Q: The target is a heavy-metal-associated domain-containing protein from Actinomycetota: MDEFVLGVTGMDCGACERRIEVSLGKVAGVRRVFADHDANQVRVVLDQGGSEAAVRATITAAGFQVKL

The starting antibody Fv is: VH: EVQLQQSGAELVKPGASVKLSCTASGFTFTEYYMHWVKQRPEKGLEWIGRIKVSSGETKYDPKFQDKATITADTSSNTAYLQLSSLTSEDTAVYYCAGIIFTIENYWGQGTTLTVSS VL: DIQMTQSPASLSASVGETVTITCRASGNIDDQLAWYQQKQGKSPQLLVYNADSLADGVPSRFSGSGSGTQYSLKINSLQPEDFGSYYCQHYDGDRVTFGGGTKLEIK

How does it sit?

A: Every structure and effect on binding here is a computational judgment of a predicted interface, not a measurement. Binder residues carry H: or L: for the heavy or light chain, numbered sequentially along each; target residues have no prefix.

H:Lys52 pairs with Glu17, Asp36 and Asp38, while binder carboxylates meet Lys26, Arg31, Arg32 and Arg43. CDR-H3 lies against Glu21 on a helix and Arg31 and Phe34 on a strand. The light chain covers helix residues Arg18 and Val22.

Q: What does H:E104F/L:D92S do?

A: H:Glu104 forms a salt bridge with Arg32, and L:Asp92 grazes Gly14, Ala15 and Arg18. The step is computed to be strongly unfavorable. No reliable pose emerges, so lost charge pairing is only a possible cause.

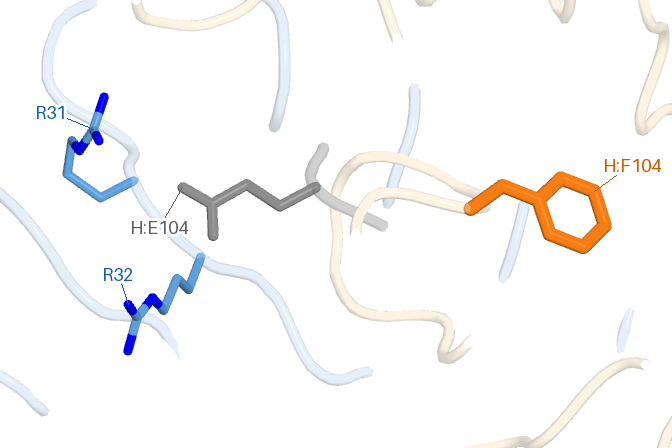
H:E104F overlaid on the earlier pose near Arg31 and Arg32, with the old side chain gray, the new orange and target residues blue. The close-ups each come from a single predicted structure, whose polar contacts are dashed; the text goes by what most predictions agree on, which may be fewer bonds.

Q: And H:I100G/H:I103P, in CDR-H3?

A: H:Ile100 rests on Phe34 and H:Ile103 on Arg31. The modelled interface improves, making this the current lead. Proline keeps the Arg31 contact, glycine only brushes Arg18, and H:Thr102 leaves Glu21. L:Asn50 and L:Asp52 now engage Lys26, so the reshaped loop may let the light chain settle closer.

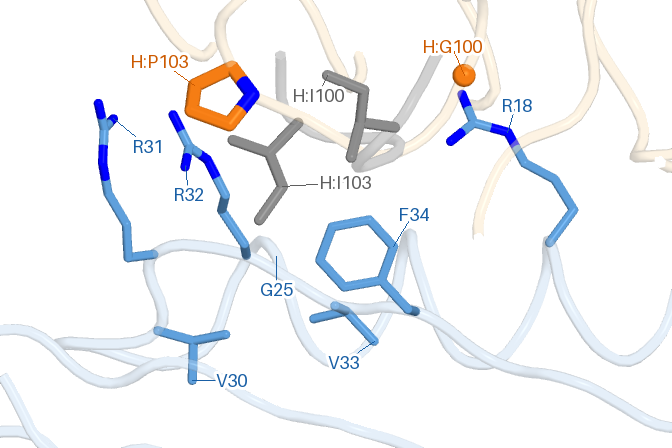
H:I100G/H:I103P with Arg18, Arg31 and Phe34.

Q: What about H:K52Y/H:E104Y/L:N50G?

A: H:Lys52 holds its three acidic partners, H:Glu104 pairs with Arg31 and Arg32, and L:Asn50 touches Val22 and Lys26. The variant is far inferior by the score and cannot be placed with confidence. Removing two sets of salt bridges plausibly contributes.

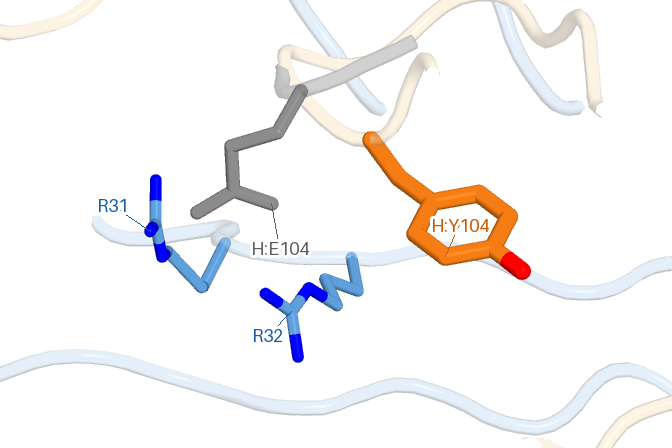
H:E104Y overlaid on the earlier pose beside Arg31 and Arg32.

Q: How does H:E31D/H:T102F/L:Q32E fare?

A: H:Glu31 contacts Phe34 and Arg43, H:Thr102 has no steady partner, and L:Gln32 skims the helix. The calculation favors the step, and all three replacements carry forward.

H:Asp31 keeps the Arg43 salt bridge, and L:Glu32 leans on Arg18. H:Phe102 lies against Arg18 and Glu21 and makes a backbone hydrogen bond to Val33, while neighboring H:Phe101 gains Arg43 and Val45. The new ring may anchor the loop between helix and strand, though its share is not isolated.

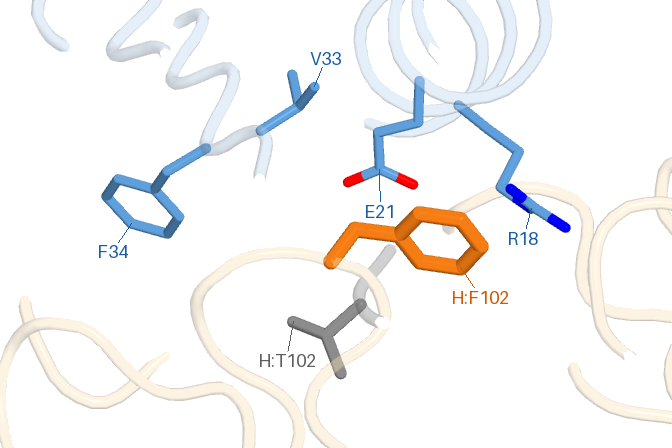
H:T102F among Arg18, Glu21, Val33 and Phe34.

Q: What happens with H:S55P/L:G93E?

A: H:Ser55 lightly touches Asp38, as L:Gly93 does Gly14, Ala15 and Arg18. The modelled interface deteriorates sharply, leaving no dependable pose. Proline might distort CDR-H2, or glutamate might crowd the start of the helix.

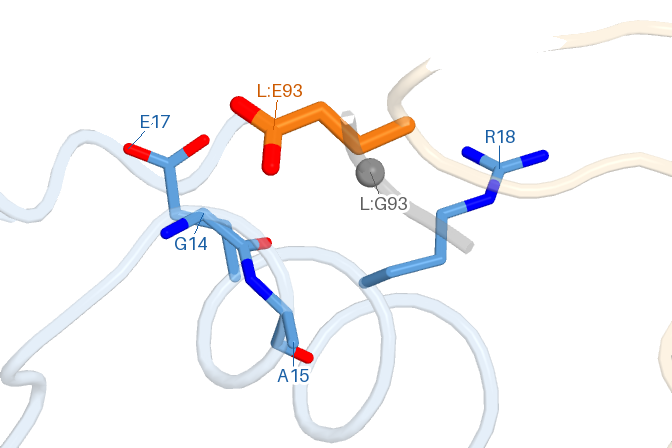
L:G93E near Gly14, Ala15, Glu17 and Arg18.

Q: And L:D31L/L:Y91L?

A: L:Asp31 pairs with Lys26; L:Tyr91 lies against Arg18 and hydrogen-bonds to it through the backbone. This is heavily disfavored by the calculation. L:Leu91 keeps the packing without the bond, and L:Leu31 scarcely reaches Lys26. Hydrophobic contact seems a poor substitute for these polar links.

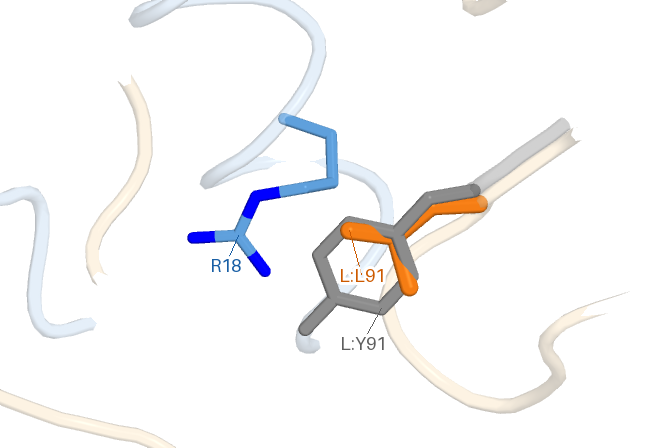
L:Y91L beside Arg18.

Q: What does H:Y33S/H:K52N/L:D30S give?

A: H:Tyr33 hydrogen-bonds to Glu17, H:Lys52 bridges the acidic cluster, and the L:Asp30 backbone bonds to Arg19. The result is far inferior by the score, with no trustworthy pose. The shorter, neutral heavy-chain residues probably cannot satisfy that cluster.

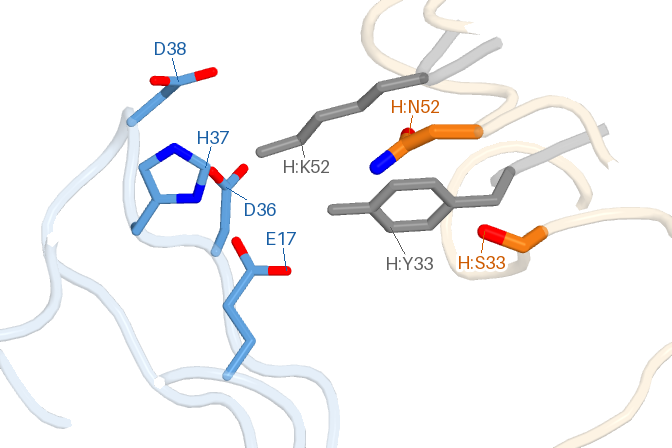
H:Y33S/H:K52N with Glu17, Asp36, His37 and Asp38.

Q: How about H:D31F/H:F101G?

A: H:Asp31 pairs with Arg43, and H:Phe101 spreads over Arg32, Phe34, Arg43 and Val45. The step is computed to be unfavorable. H:Phe31 contacts Phe34 and Arg43, and H:Gly101 makes a backbone bond to Glu21, but these apparently do not repay the lost salt bridge and strand coverage.

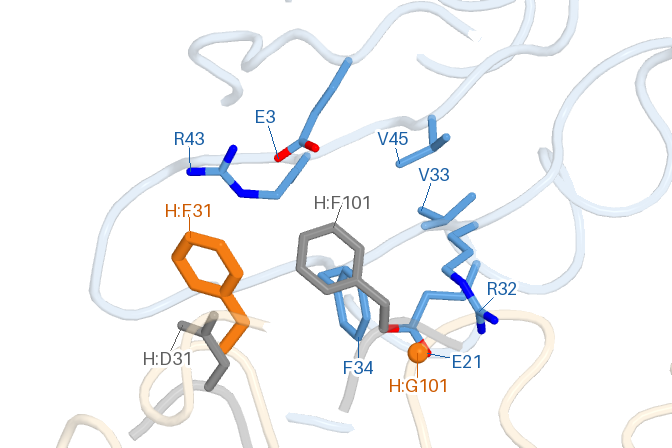
H:D31F/H:F101G with Glu21, Arg32, Phe34, Arg43 and Val45.

Q: And H:Y33N/H:S55Y/H:F102D?

A: H:Tyr33 bonds to Glu17, H:Ser55 grazes Asp38, and H:Phe102 engages Arg18, Glu21 and Val33. The modelled interface deteriorates. H:Tyr55 adds hydrogen bonds to Glu17 and His37, but H:Asn33 and H:Asp102 contribute little contact, and H:Lys52 loses Asp36 and Asp38. The losses seem to outweigh the gain.

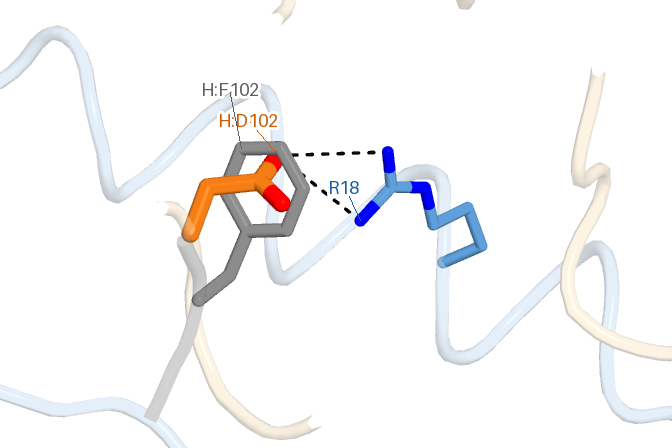
H:F102D near Arg18, with the old binder overlaid on the new pose.

Q: What comes of H:Y33N/L:N50G?

A: H:Tyr33 bonds to Glu17, while L:Asn50 bonds to Arg18 and rests on Val22. The calculation strongly disfavors the pair, and the pose is uncertain. Each chain gives up a hydrogen bond to the helix, so either replacement could be responsible.

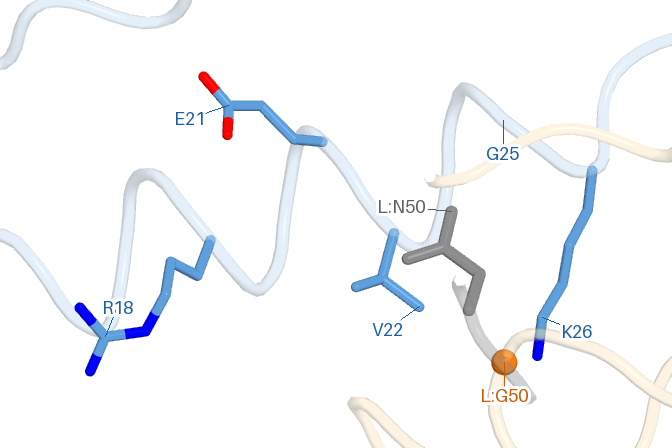
L:N50G with Arg18, Glu21, Val22 and Lys26.

Q: What does L:D31N do alone?

A: L:Asp31 forms a salt bridge with Lys26. Replacing it is computed to be highly unfavorable. Asparagine finds no steady partner, and H:Phe101 loses Arg32, Arg43 and Val45. Since size hardly changes, the charge likely helps hold the whole Fv in position.

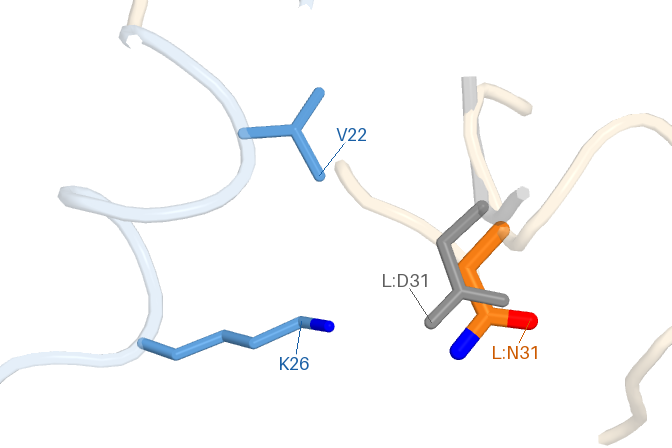
L:D31N near Val22 and Lys26.

Q: And H:F102Y/L:D31F/L:D92N?

A: H:Phe102 meets Arg18, Glu21 and Val33, L:Asp31 pairs with Lys26, and L:Asp92 skims the start of the helix. The variant is inferior by the score. Tyrosine preserves the ring's contacts and adds a hydrogen bond to Arg18, while L:Asn92 stays peripheral. L:Phe31 loses Lys26, the likeliest cost given L:D31N.

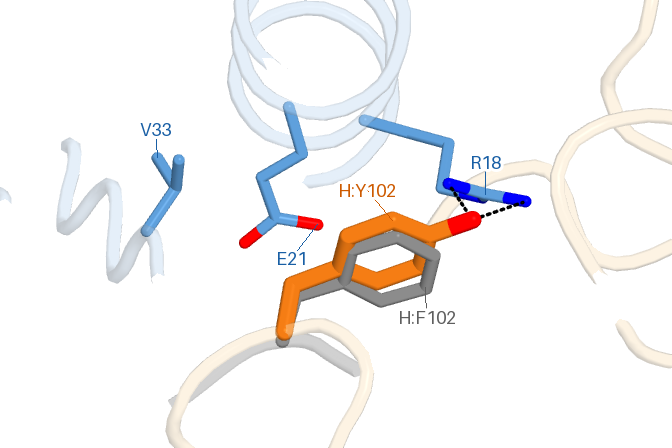
H:F102Y with Arg18, Glu21 and Val33.

Q: How does L:Y91D fare?

A: In CDR-L3, L:Tyr91 holds Arg18 through packing and a backbone hydrogen bond. The modelled interface improves, and this becomes the current lead. Aspartate keeps the bond, and L:Asn50 gains one to the Glu21 backbone. A small acidic residue may suit the arginine's surroundings, although no salt bridge appears between them.

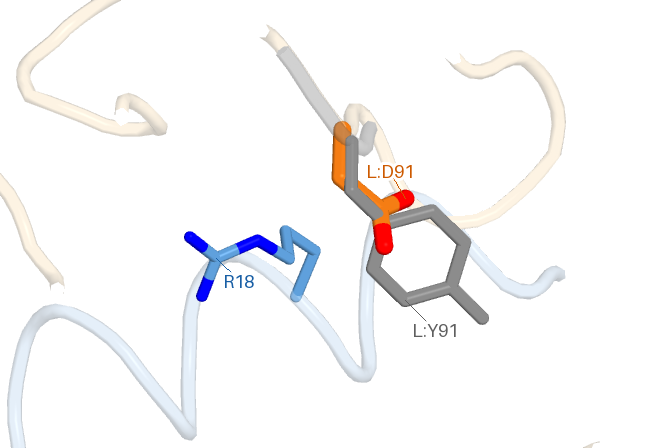
L:Y91D beside Arg18.

Q: What about L:D30S?

A: L:Asp30 touches Arg19 and bonds to it through the backbone. The score is essentially level, so the current lead stays. Serine merely brushes Val22, and L:Glu32 loses its Arg19 salt bridge, suggesting that Arg19 is a secondary partner.

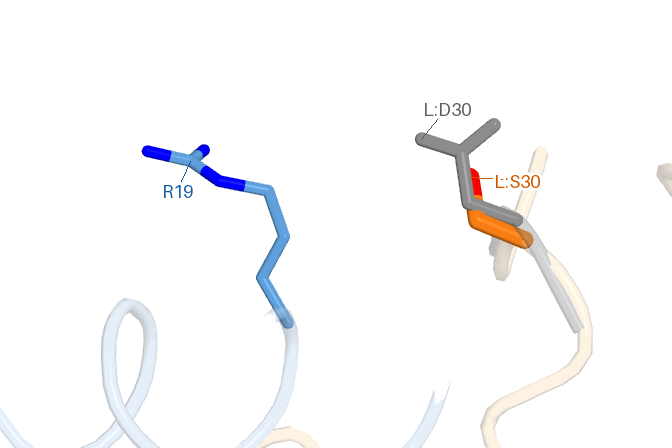
L:D30S beside Arg19.

Q: And H:G100K/L:I29L/L:D31G?

A: H:Gly100 sits lightly by Glu21, Val33 and Phe34, L:Ile29 grazes Arg19, and L:Asp31 pairs with Lys26. The step is strongly disfavored by the calculation. Lysine gains salt bridges to Glu17 and Glu21, but H:Phe102 loses Glu21 and its Val33 bond, and both light-chain positions disengage. Lysine may displace the loop, though losing Lys26 could suffice.

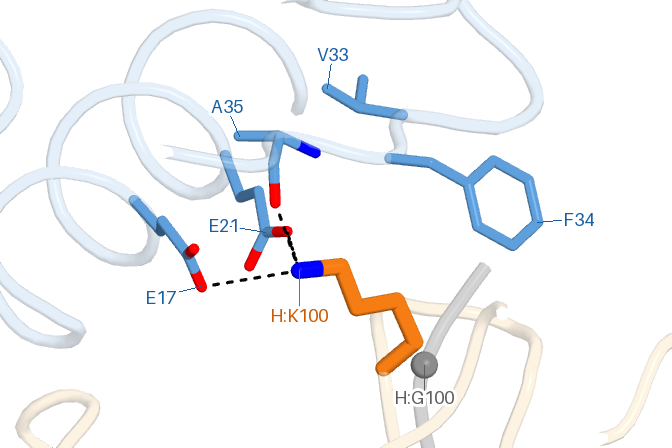
H:G100K among Glu17, Glu21, Val33, Phe34 and Ala35.

Q: What does L:D56E change?

A: L:Asp56, in CDR-L2, pairs with Arg32. The replacement is computed to be roughly neutral and is not kept. Glutamate makes no lasting contact, so this bridge looks dispensable, perhaps because H:Glu104 also serves Arg32.

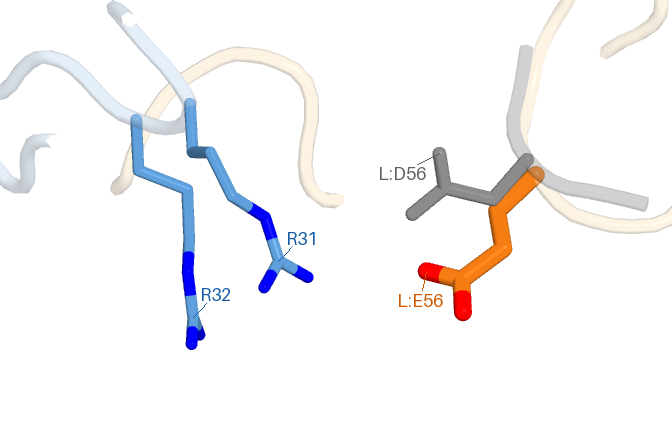
L:D56E near Arg31 and Arg32.

Q: How about L:D52R/L:D56N/L:G93N?

A: L:Asp52 pairs with Lys26, L:Asp56 with Arg32, and L:Gly93 skims the start of the helix. The modelled interface deteriorates. L:Asn93 bonds to Gly14 and Arg18, but both salt bridges go, and H:Phe102 loses Arg18 and its Val33 bond. L:Arg52 also puts a positive charge beside Lys26, probably repelling it.

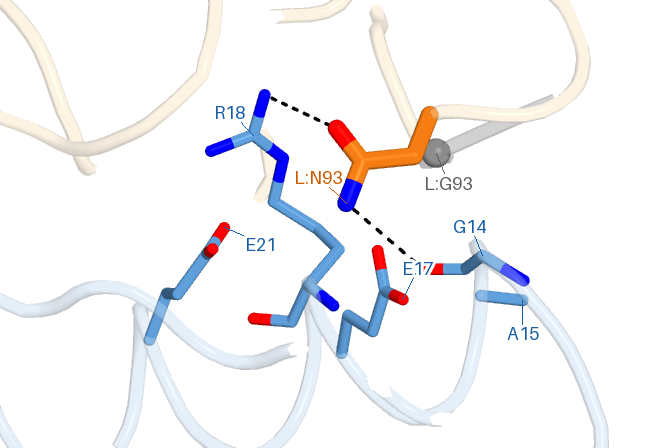
L:G93N with Gly14, Ala15 and Arg18.

Q: And L:L33F/L:G93E?

A: Both original residues graze Arg18, and L:Gly93 also brushes Gly14 and Ala15. The variant is far inferior by the score. L:Glu93 presses on Gly14 and Arg18, and L:Phe33 has no steady target contact. L:Asp91 gains an Arg18 salt bridge, while L:Asn50 loses its bonds to Arg18 and Glu21. Added bulk may shift the loops, but the contacts do not clearly explain so large a drop.

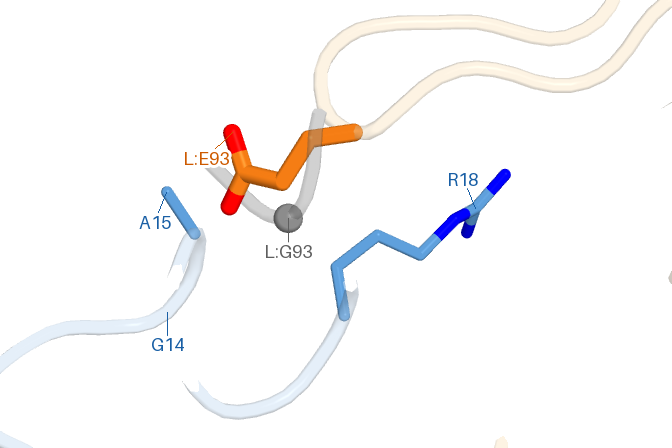
L:G93E beside Gly14, Ala15 and Arg18.

Q: Which design is best overall?

A: The one carrying H:E31D/H:I100G/H:T102F/H:I103P/L:Q32E/L:Y91D is far superior to the start by the score, with a confidently predicted interface. Its sequence is: VH: EVQLQQSGAELVKPGASVKLSCTASGFTFTDYYMHWVKQRPEKGLEWIGRIKVSSGETKYDPKFQDKATITADTSSNTAYLQLSSLTSEDTAVYYCAGIGFFPENYWGQGTTLTVSS VL: DIQMTQSPASLSASVGETVTITCRASGNIDDELAWYQQKQGKSPQLLVYNADSLADGVPSRFSGSGSGTQYSLKINSLQPEDFGSYYCQHDDGDRVTFGGGTKLEIK

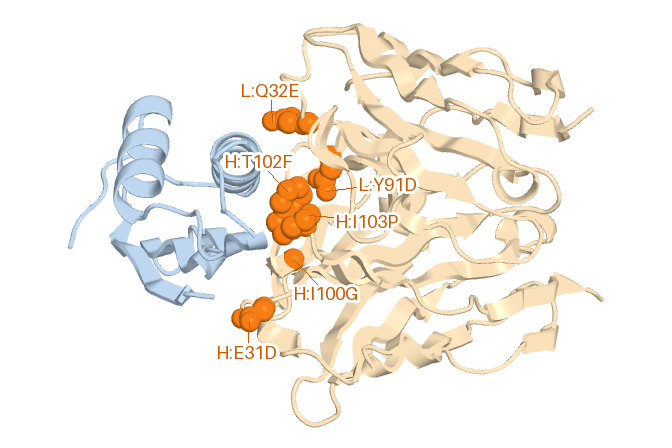
The final complex, with the target pale blue, the binder pale orange and side chains that differ from the start as orange spheres.

Q: What does this target want from a binder?

A: The predictions favor an aromatic CDR-H3 surrounded by matched charges. H:Phe101 covers the strands around Phe34 and Val45, while H:Phe102 lies on Arg18 and Glu21 and bonds to the Val33 backbone, flanked by H:Gly100 and H:Pro103.

Among the charges, L:Asp31 facing Lys26 has the clearest support, and aspartate is preferred to tyrosine at L:91, by Arg18. Combined replacements also point to H:Tyr33 and H:Lys52 at the acidic cluster, L:Asn50 on the helix, and acids at H:31, H:104 and L:52 for Arg43, Arg32 and Lys26. L:30 and L:56 appear more tolerant.

The predictions disfavor designs that neutralize or reverse the main charges, remove the CDR-H3 rings, or enlarge H:Gly100 or L:Gly93, although those enlargements never occur alone. Extra contacts do not appear to compensate when the central ones are lost.